# Mutating a nanobody against a DUF6894 family protein

Target, a DUF6894 family protein from Hyphomicrobiales: MPHYFFDIQDDHHCAYDDIGFDCDDVEAVRCHALAALPTLARDAGPDGDRQVISVLVRDAEGGRILKASLTLTVEWDETAGSPPDDPSS

Starting nanobody, numbered sequentially like the target: QVQLVESGGGSVQAGGSLRLSCAASGKTLSDYNLGWFRQAPGKEREGVAALRTAFDMPYYADSVKGRFTVSLDNAKNTVYLQMNSLKPEDTALYYCAAVRRRFLFKLDESTFDYWGQGTQVTVSA

Predicted starting complex, target first:
């Protein structure tokens, strides 16, 4: 059964997977990566007005298979006095 | 800080089953990567199973694959190790362990920060 590694990347860190997961269906690999993103975003917490969390999937030979990302954004209304130059507050 | 308490160990004859429990307090286990380790007399502590909770992905050492199952009950904040088809070589002190998800995921005792005191499993021929 093929073996895949699921690395996590955000704007500040990369969490490497040294254990991996046996899976015989690339669509299942894609589904696992997508399903984890909401939990990973909750775990990371708020991080400015733009935040990207990614799962990078590699095969056993180091070949890149896919990258699944979740992007969170905040847009300020100009009339609400939004922060002018620091999105990270 | 998470505190871990194992239970469910005991004596069983070869071919039997046991379920180990590891209850946590202080922190929610679904925020951690989880592992089960064992140490037989005179041997190094070895990883036998892991659960990458964000992905709901189990991993098993080759020596237990197909016989052991790891699972997490979020409502009880408890991780389980179901051990079936037990063999005398499974005799060991079993530990549950936890680590935050932010870094390297590897089933090696040096990468886990929190540990229980262990529960003994003895399998007679």

All structures and binding outcomes here are predictions from modeled complexes, not measurements.

## Mutant 1

Before ordering the binder mutation phenylalanine 55 to glycine, ask: is it predicted to hurt binding? Yes, badly, so the starting design remains the current lead.

Phe55, in CDR2, nestles against the target's strand residues Phe6, Ile8 and Val55 and helical Ala36. Glycine offers no side chain to cover this hydrophobic patch, which probably explains why the mutant has no reliable pose.

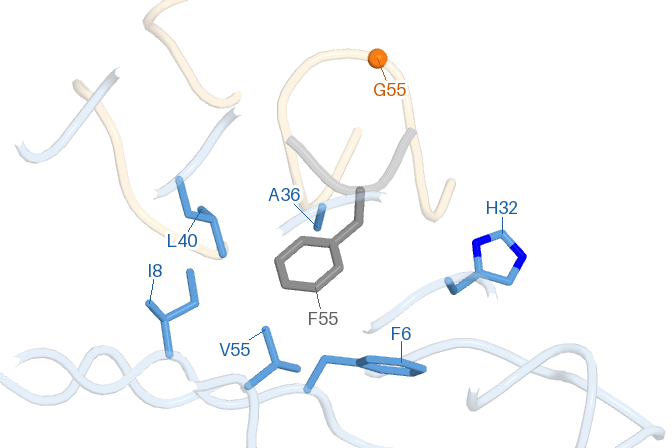
Phenylalanine 55 to glycine, laid onto the earlier pose near target Phe6, Ile8, Ala36 and Val55, with the old side chain gray, the new residue orange and the target blue. Here and below, any dashes link polar atoms that lie close in one sampled model; a bond that most other predictions lack is treated as absent in the text.

## Mutant 2

What is the expected affinity change for arginine 52 to proline? A large decrease.

Arg52, in CDR2, hydrogen-bonds to the backbone of target Phe6 and lies against Asp17, forming a salt bridge. Proline can make neither polar link and may distort the loop. The mutant's placement is uncertain.

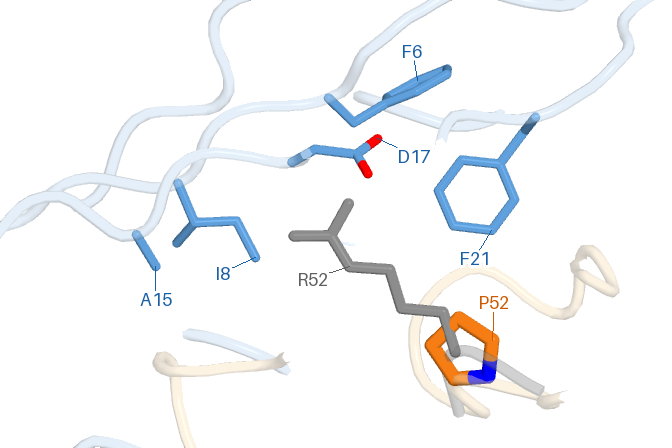
Arginine 52 to proline, with target Phe6 and Asp17.

## Mutant 3

Do phenylalanine 55 to isoleucine, arginine 102 to phenylalanine and lysine 106 to threonine weaken the modeled interaction? Yes, greatly.

In CDR3, Arg102 only grazes the target, while Lys106 rests on target Asp18. Losing the Phe55 ring or positive charge near an acidic surface could each matter, but no dependable pose emerges and the mutations cannot be separated.

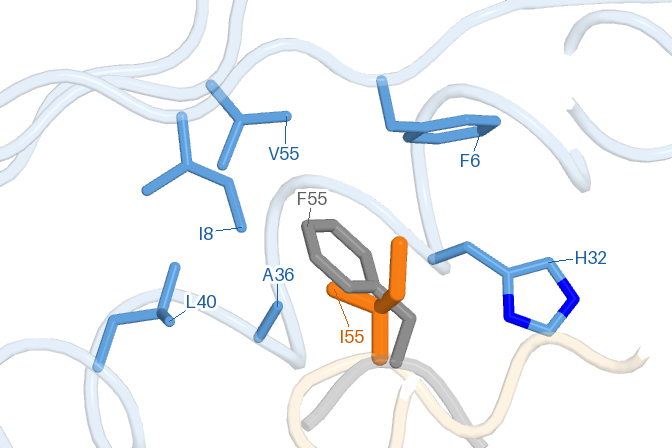
Phenylalanine 55 to isoleucine, with target Phe6, Ile8, Ala36 and Val55.

## Mutant 4

Is tyrosine 59 to leucine predicted to be beneficial, detrimental or neutral? Strongly detrimental.

Both side chains at this CDR2 position touch the target's loop residue Ile19. Elsewhere, though, binder Lys65 loses its salt bridge to target Asp22, Leu104 leaves target Tyr16, and Phe105 loses its backbone hydrogen bond to target Asp18. A broad aromatic ring may help keep this loop seated.

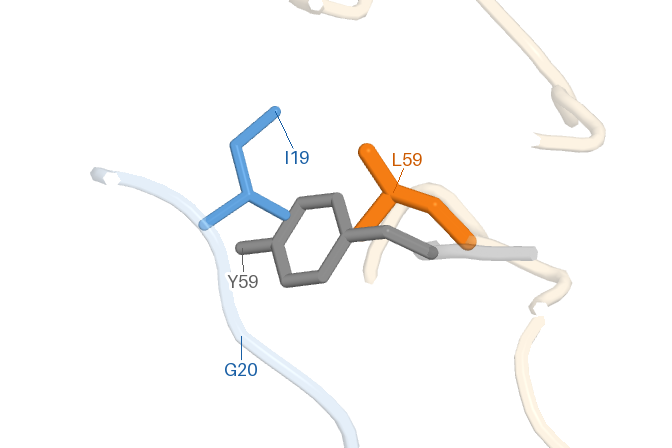
Tyrosine 59 to leucine, with target Ile19 and Gly20.

## Mutant 5

Would phenylalanine 55 to isoleucine, leucine 104 to proline, leucine 107 to isoleucine and threonine 111 to aspartate be a predicted gain or loss? A heavy loss.

In the current lead, Leu104 meets target Tyr16, Leu107 meets target Ile19, and Thr111 has no lasting contact. The mutant docks unconvincingly. The missing Phe55 ring is again a suspect, though proline could also reshape CDR3.

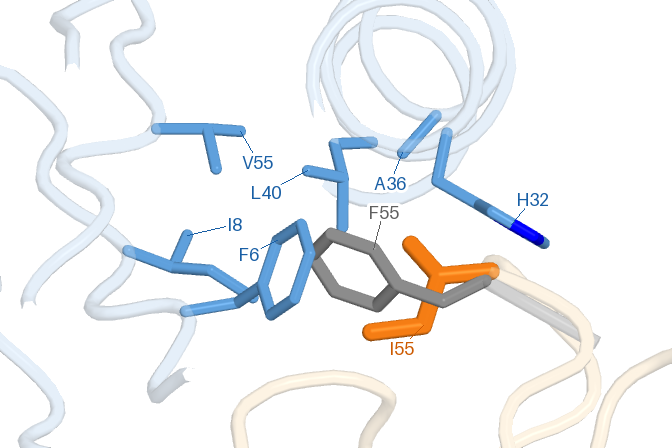
Phenylalanine 55 to isoleucine, with target Phe6, Ile8, Leu40 and Val55.

## Mutant 6

In which direction do tyrosine 59 to tryptophan, arginine 101 to asparagine, arginine 102 to histidine and threonine 111 to aspartate push predicted binding? Upward, and this becomes the current lead.

Asn101 gives up arginine's salt bridge to target Asp43, but His102 now lies against that helical residue and hydrogen-bonds to it. Trp59 keeps a ring on target Ile19, and Asp111 makes no stable contact. Binder Asp31 gains a salt bridge to target Arg42, while Phe105 loses its backbone bond to target Tyr16 and Lys106 leaves target Asp18. A snugger fit along the helix may outweigh these losses, though no single mutation can be credited.

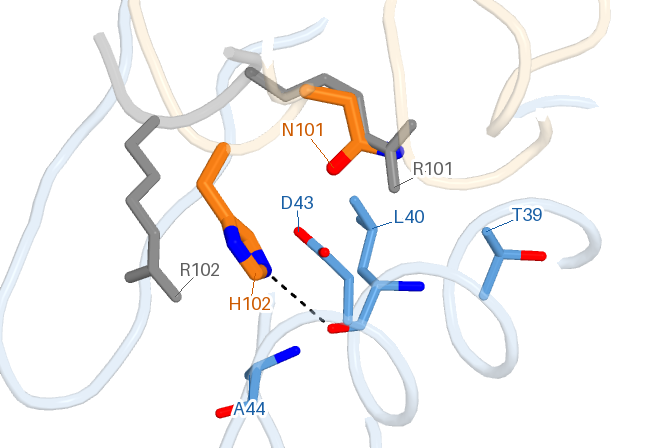
Arginine 102 to histidine and arginine 101 to asparagine, with target Thr39, Leu40 and Asp43.

## Mutant 7

Are arginine 52 to leucine, phenylalanine 55 to isoleucine and histidine 102 to tyrosine expected to hurt binding? Yes, severely.

The mutant has no trustworthy pose. It replaces the residues that pair with target Asp17, cover the hydrophobic patch and hydrogen-bond to target Asp43, so any of them could be responsible.

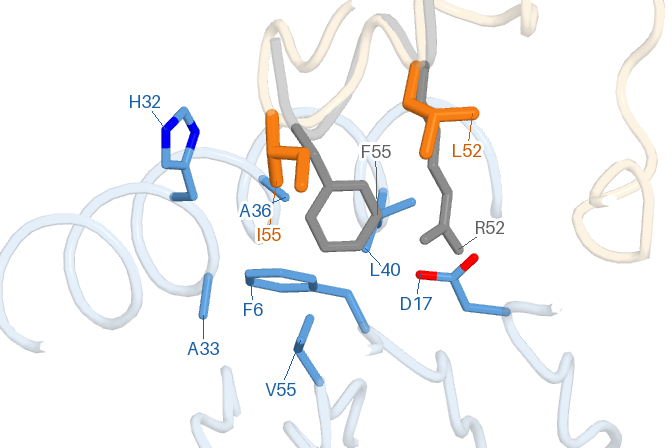
Phenylalanine 55 to isoleucine and arginine 52 to leucine, laid onto the earlier pose near target Phe6, Asp17 and Ala36.

## Mutant 8

What affinity change is expected from phenylalanine 55 to isoleucine, asparagine 101 to arginine and histidine 102 to tyrosine? A steep drop.

Arg101 could in principle pair with target Asp43 again, yet the complex remains poorly defined. Isoleucine may be too small and branched to replace Phe55, although it is never tested alone.

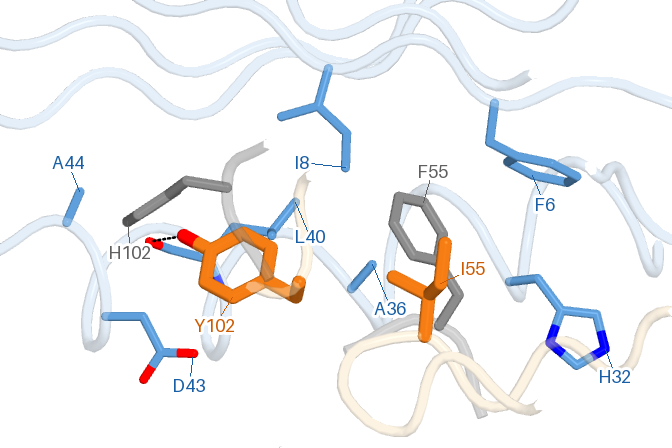
Phenylalanine 55 to isoleucine and histidine 102 to tyrosine, with target Phe6, Ile8 and Asp43.

## Mutant 9

Do serine 30 to aspartate, alanine 54 to methionine and asparagine 101 to glutamate weaken the predicted interaction? Yes, sharply.

Ala54 sits against the target helix at Thr39 and Leu40, which Ser30 and Asn101 merely brush. Methionine may crowd that spot, and glutamate may repel target Asp43. Without a credible pose, both ideas remain guesses.

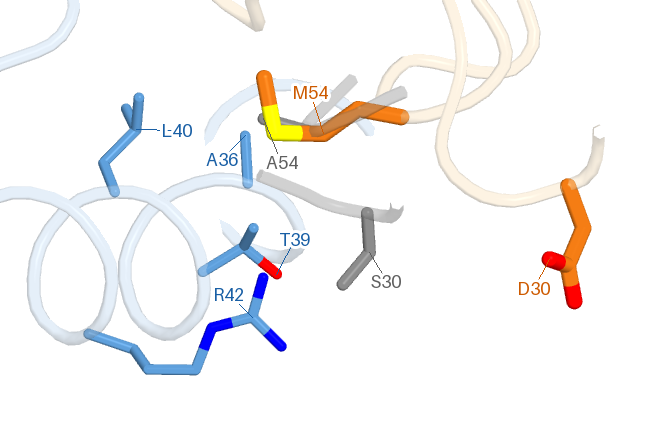
Alanine 54 to methionine and serine 30 to aspartate, with target Thr39, Leu40 and Arg42.

## Mutant 10

On the current lead, is arginine 52 to proline modeled as beneficial, detrimental or neutral? Highly detrimental.

Arg52 still links to target Phe6 and Asp17, and proline again leaves the placement unresolved. The newer contacts at the helix apparently cannot compensate.

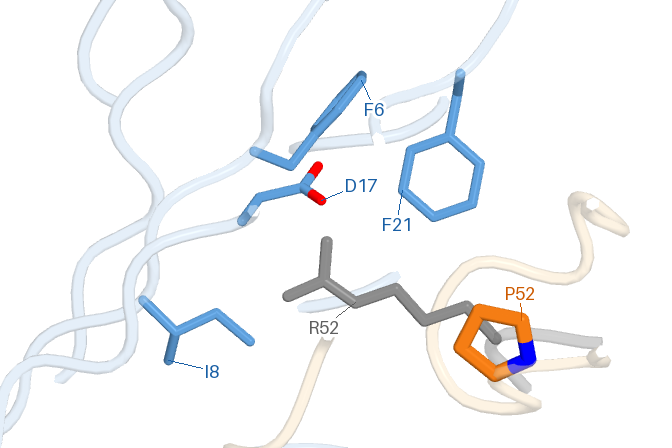
Arginine 52 to proline, with target Phe6, Ile8, Asp17 and Phe21.

## Mutant 11

Would arginine 52 to tyrosine, histidine 102 to tyrosine, leucine 104 to tyrosine and phenylalanine 105 to isoleucine be a computed gain or loss? A major loss.

Tyr52 touches target Phe21 but lacks arginine's polar links. Tyr102 rests on target Asp43 and Ala44 without histidine's hydrogen bond. Tyr104 stays peripheral, and Ile105 loses phenylalanine's hold on target Ile19. The new packing seems a poor substitute for what is removed.

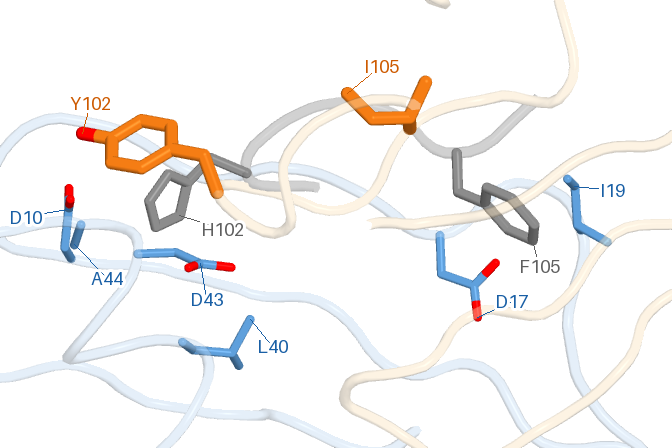
Histidine 102 to tyrosine and phenylalanine 105 to isoleucine, with target Ile19, Asp43 and Ala44.

## Mutant 12

Which way do phenylalanine 55 to asparagine, phenylalanine 103 to valine and leucine 104 to glutamine move predicted binding? Far downward.

Asn55 keeps the current lead's backbone hydrogen bond to target His32 and still touches Ala36, but abandons Phe6, Ile8 and Val55. Val103, like phenylalanine, only skims target Ala15. Gln104 hydrogen-bonds to target Asp18, and binder Phe105 and Lys106 also gain contacts along that loop. These gains apparently cannot offset uncovering the hydrophobic patch.

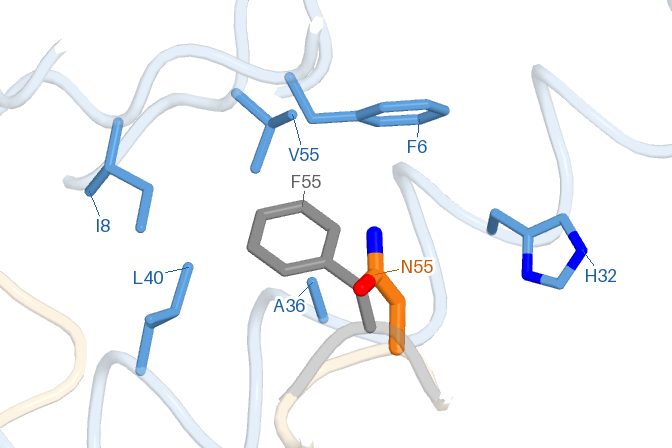
Phenylalanine 55 to asparagine, with target Phe6, Ile8, His32 and Val55.

## Mutant 13

Are tyrosine 32 to phenylalanine, tryptophan 59 to tyrosine and phenylalanine 105 to tryptophan predicted to hurt binding? No, together they help, and this becomes the current lead.

Binder position 32, in CDR1, has no persistent contact either way. The restored Tyr59 and the larger Trp105 both keep rings on target Ile19, while binder Arg100 loses a salt bridge to target Asp43. Tryptophan might cover Ile19 more fully, but the contacts do not explain the gain.

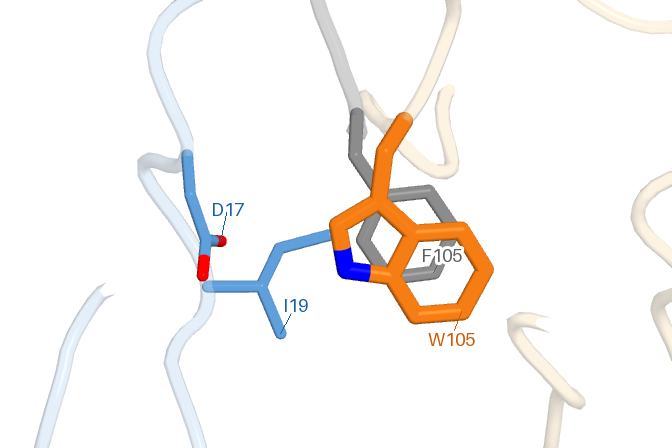
Phenylalanine 105 to tryptophan, with target Asp17 and Ile19.

## Mutant 14

What is the expected affinity change for aspartate 56 to asparagine? A decrease.

Both residues at this CDR2 position make only glancing contact with target His32, so the contacts offer no explanation. The negative charge may help indirectly.

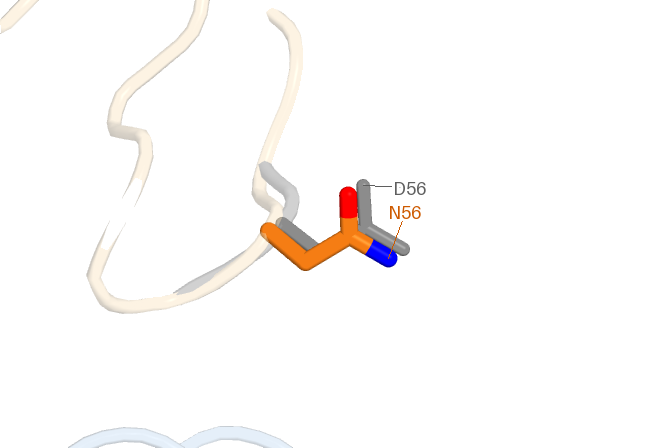
Aspartate 56 to asparagine, with no target residue close enough to draw.

## Mutant 15

Do aspartate 31 to glutamate, histidine 102 to tyrosine and phenylalanine 103 to tyrosine weaken the modeled interaction? Yes, they do.

Glu31 loses aspartate's salt bridge to target Arg42. Tyr102 reaches target Ile8 and Leu40 but drops the hydrogen bond to Asp43. Phe103 lies against target Ile8 and Ala15 in the current lead, whereas Tyr103 scarcely meets Ala15. These losses probably outweigh a new contact between binder Trp105 and target Asp17.

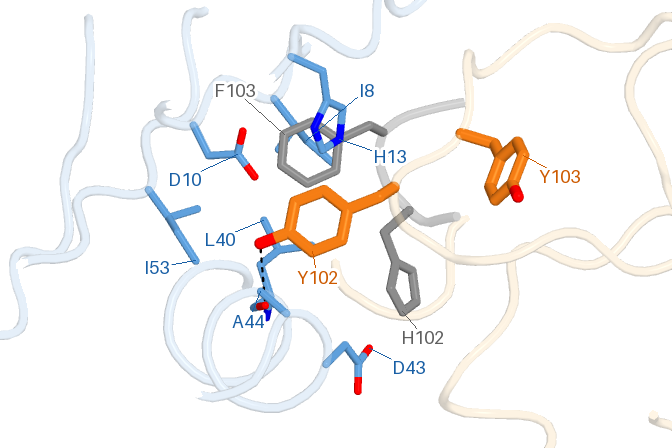
Histidine 102 to tyrosine and phenylalanine 103 to tyrosine, with the old binder laid onto the new pose near target Ile8, Leu40 and Asp43.

## Mutant 16

Is arginine 100 to glutamate predicted to be beneficial, detrimental or neutral? Beneficial, and this becomes the current lead.

Neither residue at this CDR3 position holds a steady contact with the target, but binder Phe103 now also reaches target Ile53. The charge reversal may act indirectly, by changing how CDR3 settles.

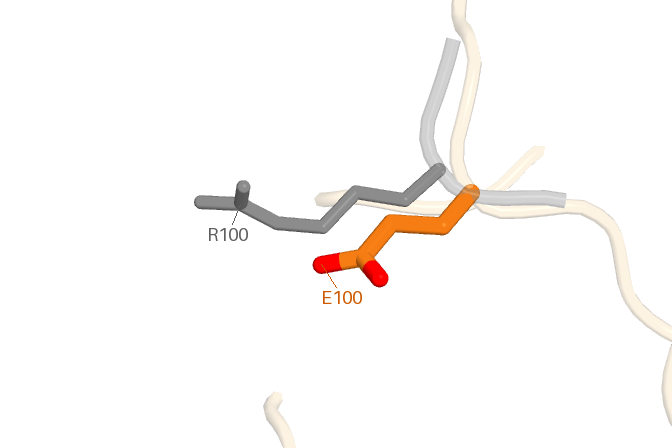
Arginine 100 to glutamate, with no target residue close enough to draw.

## What this target wants

Mutant 16 is the best design, with a confidently modeled interface and far better predicted binding than the start. It carries forward Phe32, Glu100, Asn101, His102, Trp105 and Asp111.

Final sequence: QVQLVESGGGSVQAGGSLRLSCAASGKTLSDFNLGWFRQAPGKEREGVAALRTAFDMPYYADSVKGRFTVSLDNAKNTVYLQMNSLKPEDTALYYCAAVENHFLWKLDESDFDYWGQGTQVTVSA

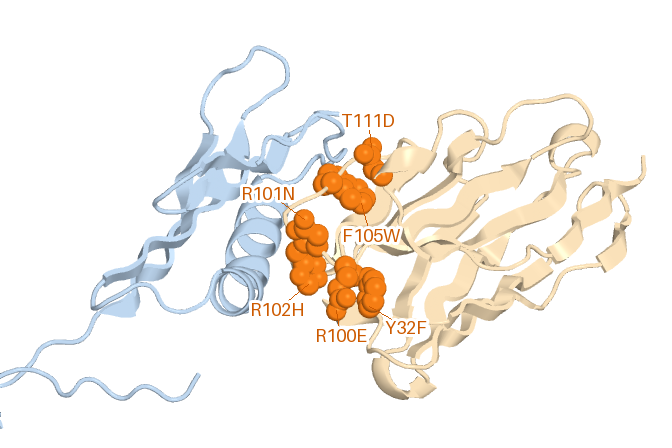
The whole final complex, target pale blue and binder pale orange, with side chains that differ from the start as orange spheres.

The predictions favor a hydrophobic center. Binder Phe55 covers target Phe6, Ile8, Ala36, Leu40 and Val55, flanked by Met57 on target Phe6, Phe21 and His32, and by Phe103 on target Ile8, Ala15 and Ile53. Target Ile19 appears to prefer aromatic rings at binder positions 59 and 105, alongside Leu107.

Around that center, they favor specific polar partners: binder Arg52 for target Asp17 and the Phe6 backbone, His102 for Asp43, Lys106 for Asp18, and framework Lys65 for Asp22. Positive charge is not favored everywhere, since glutamate outperforms arginine at binder position 100.

The predictions argue most strongly against replacing binder Phe55 or Arg52, or putting leucine at 59, and also against neutralizing Asp56. Tyrosine at 102 and methionine at 54 deserve caution, though both appear only alongside other mutations.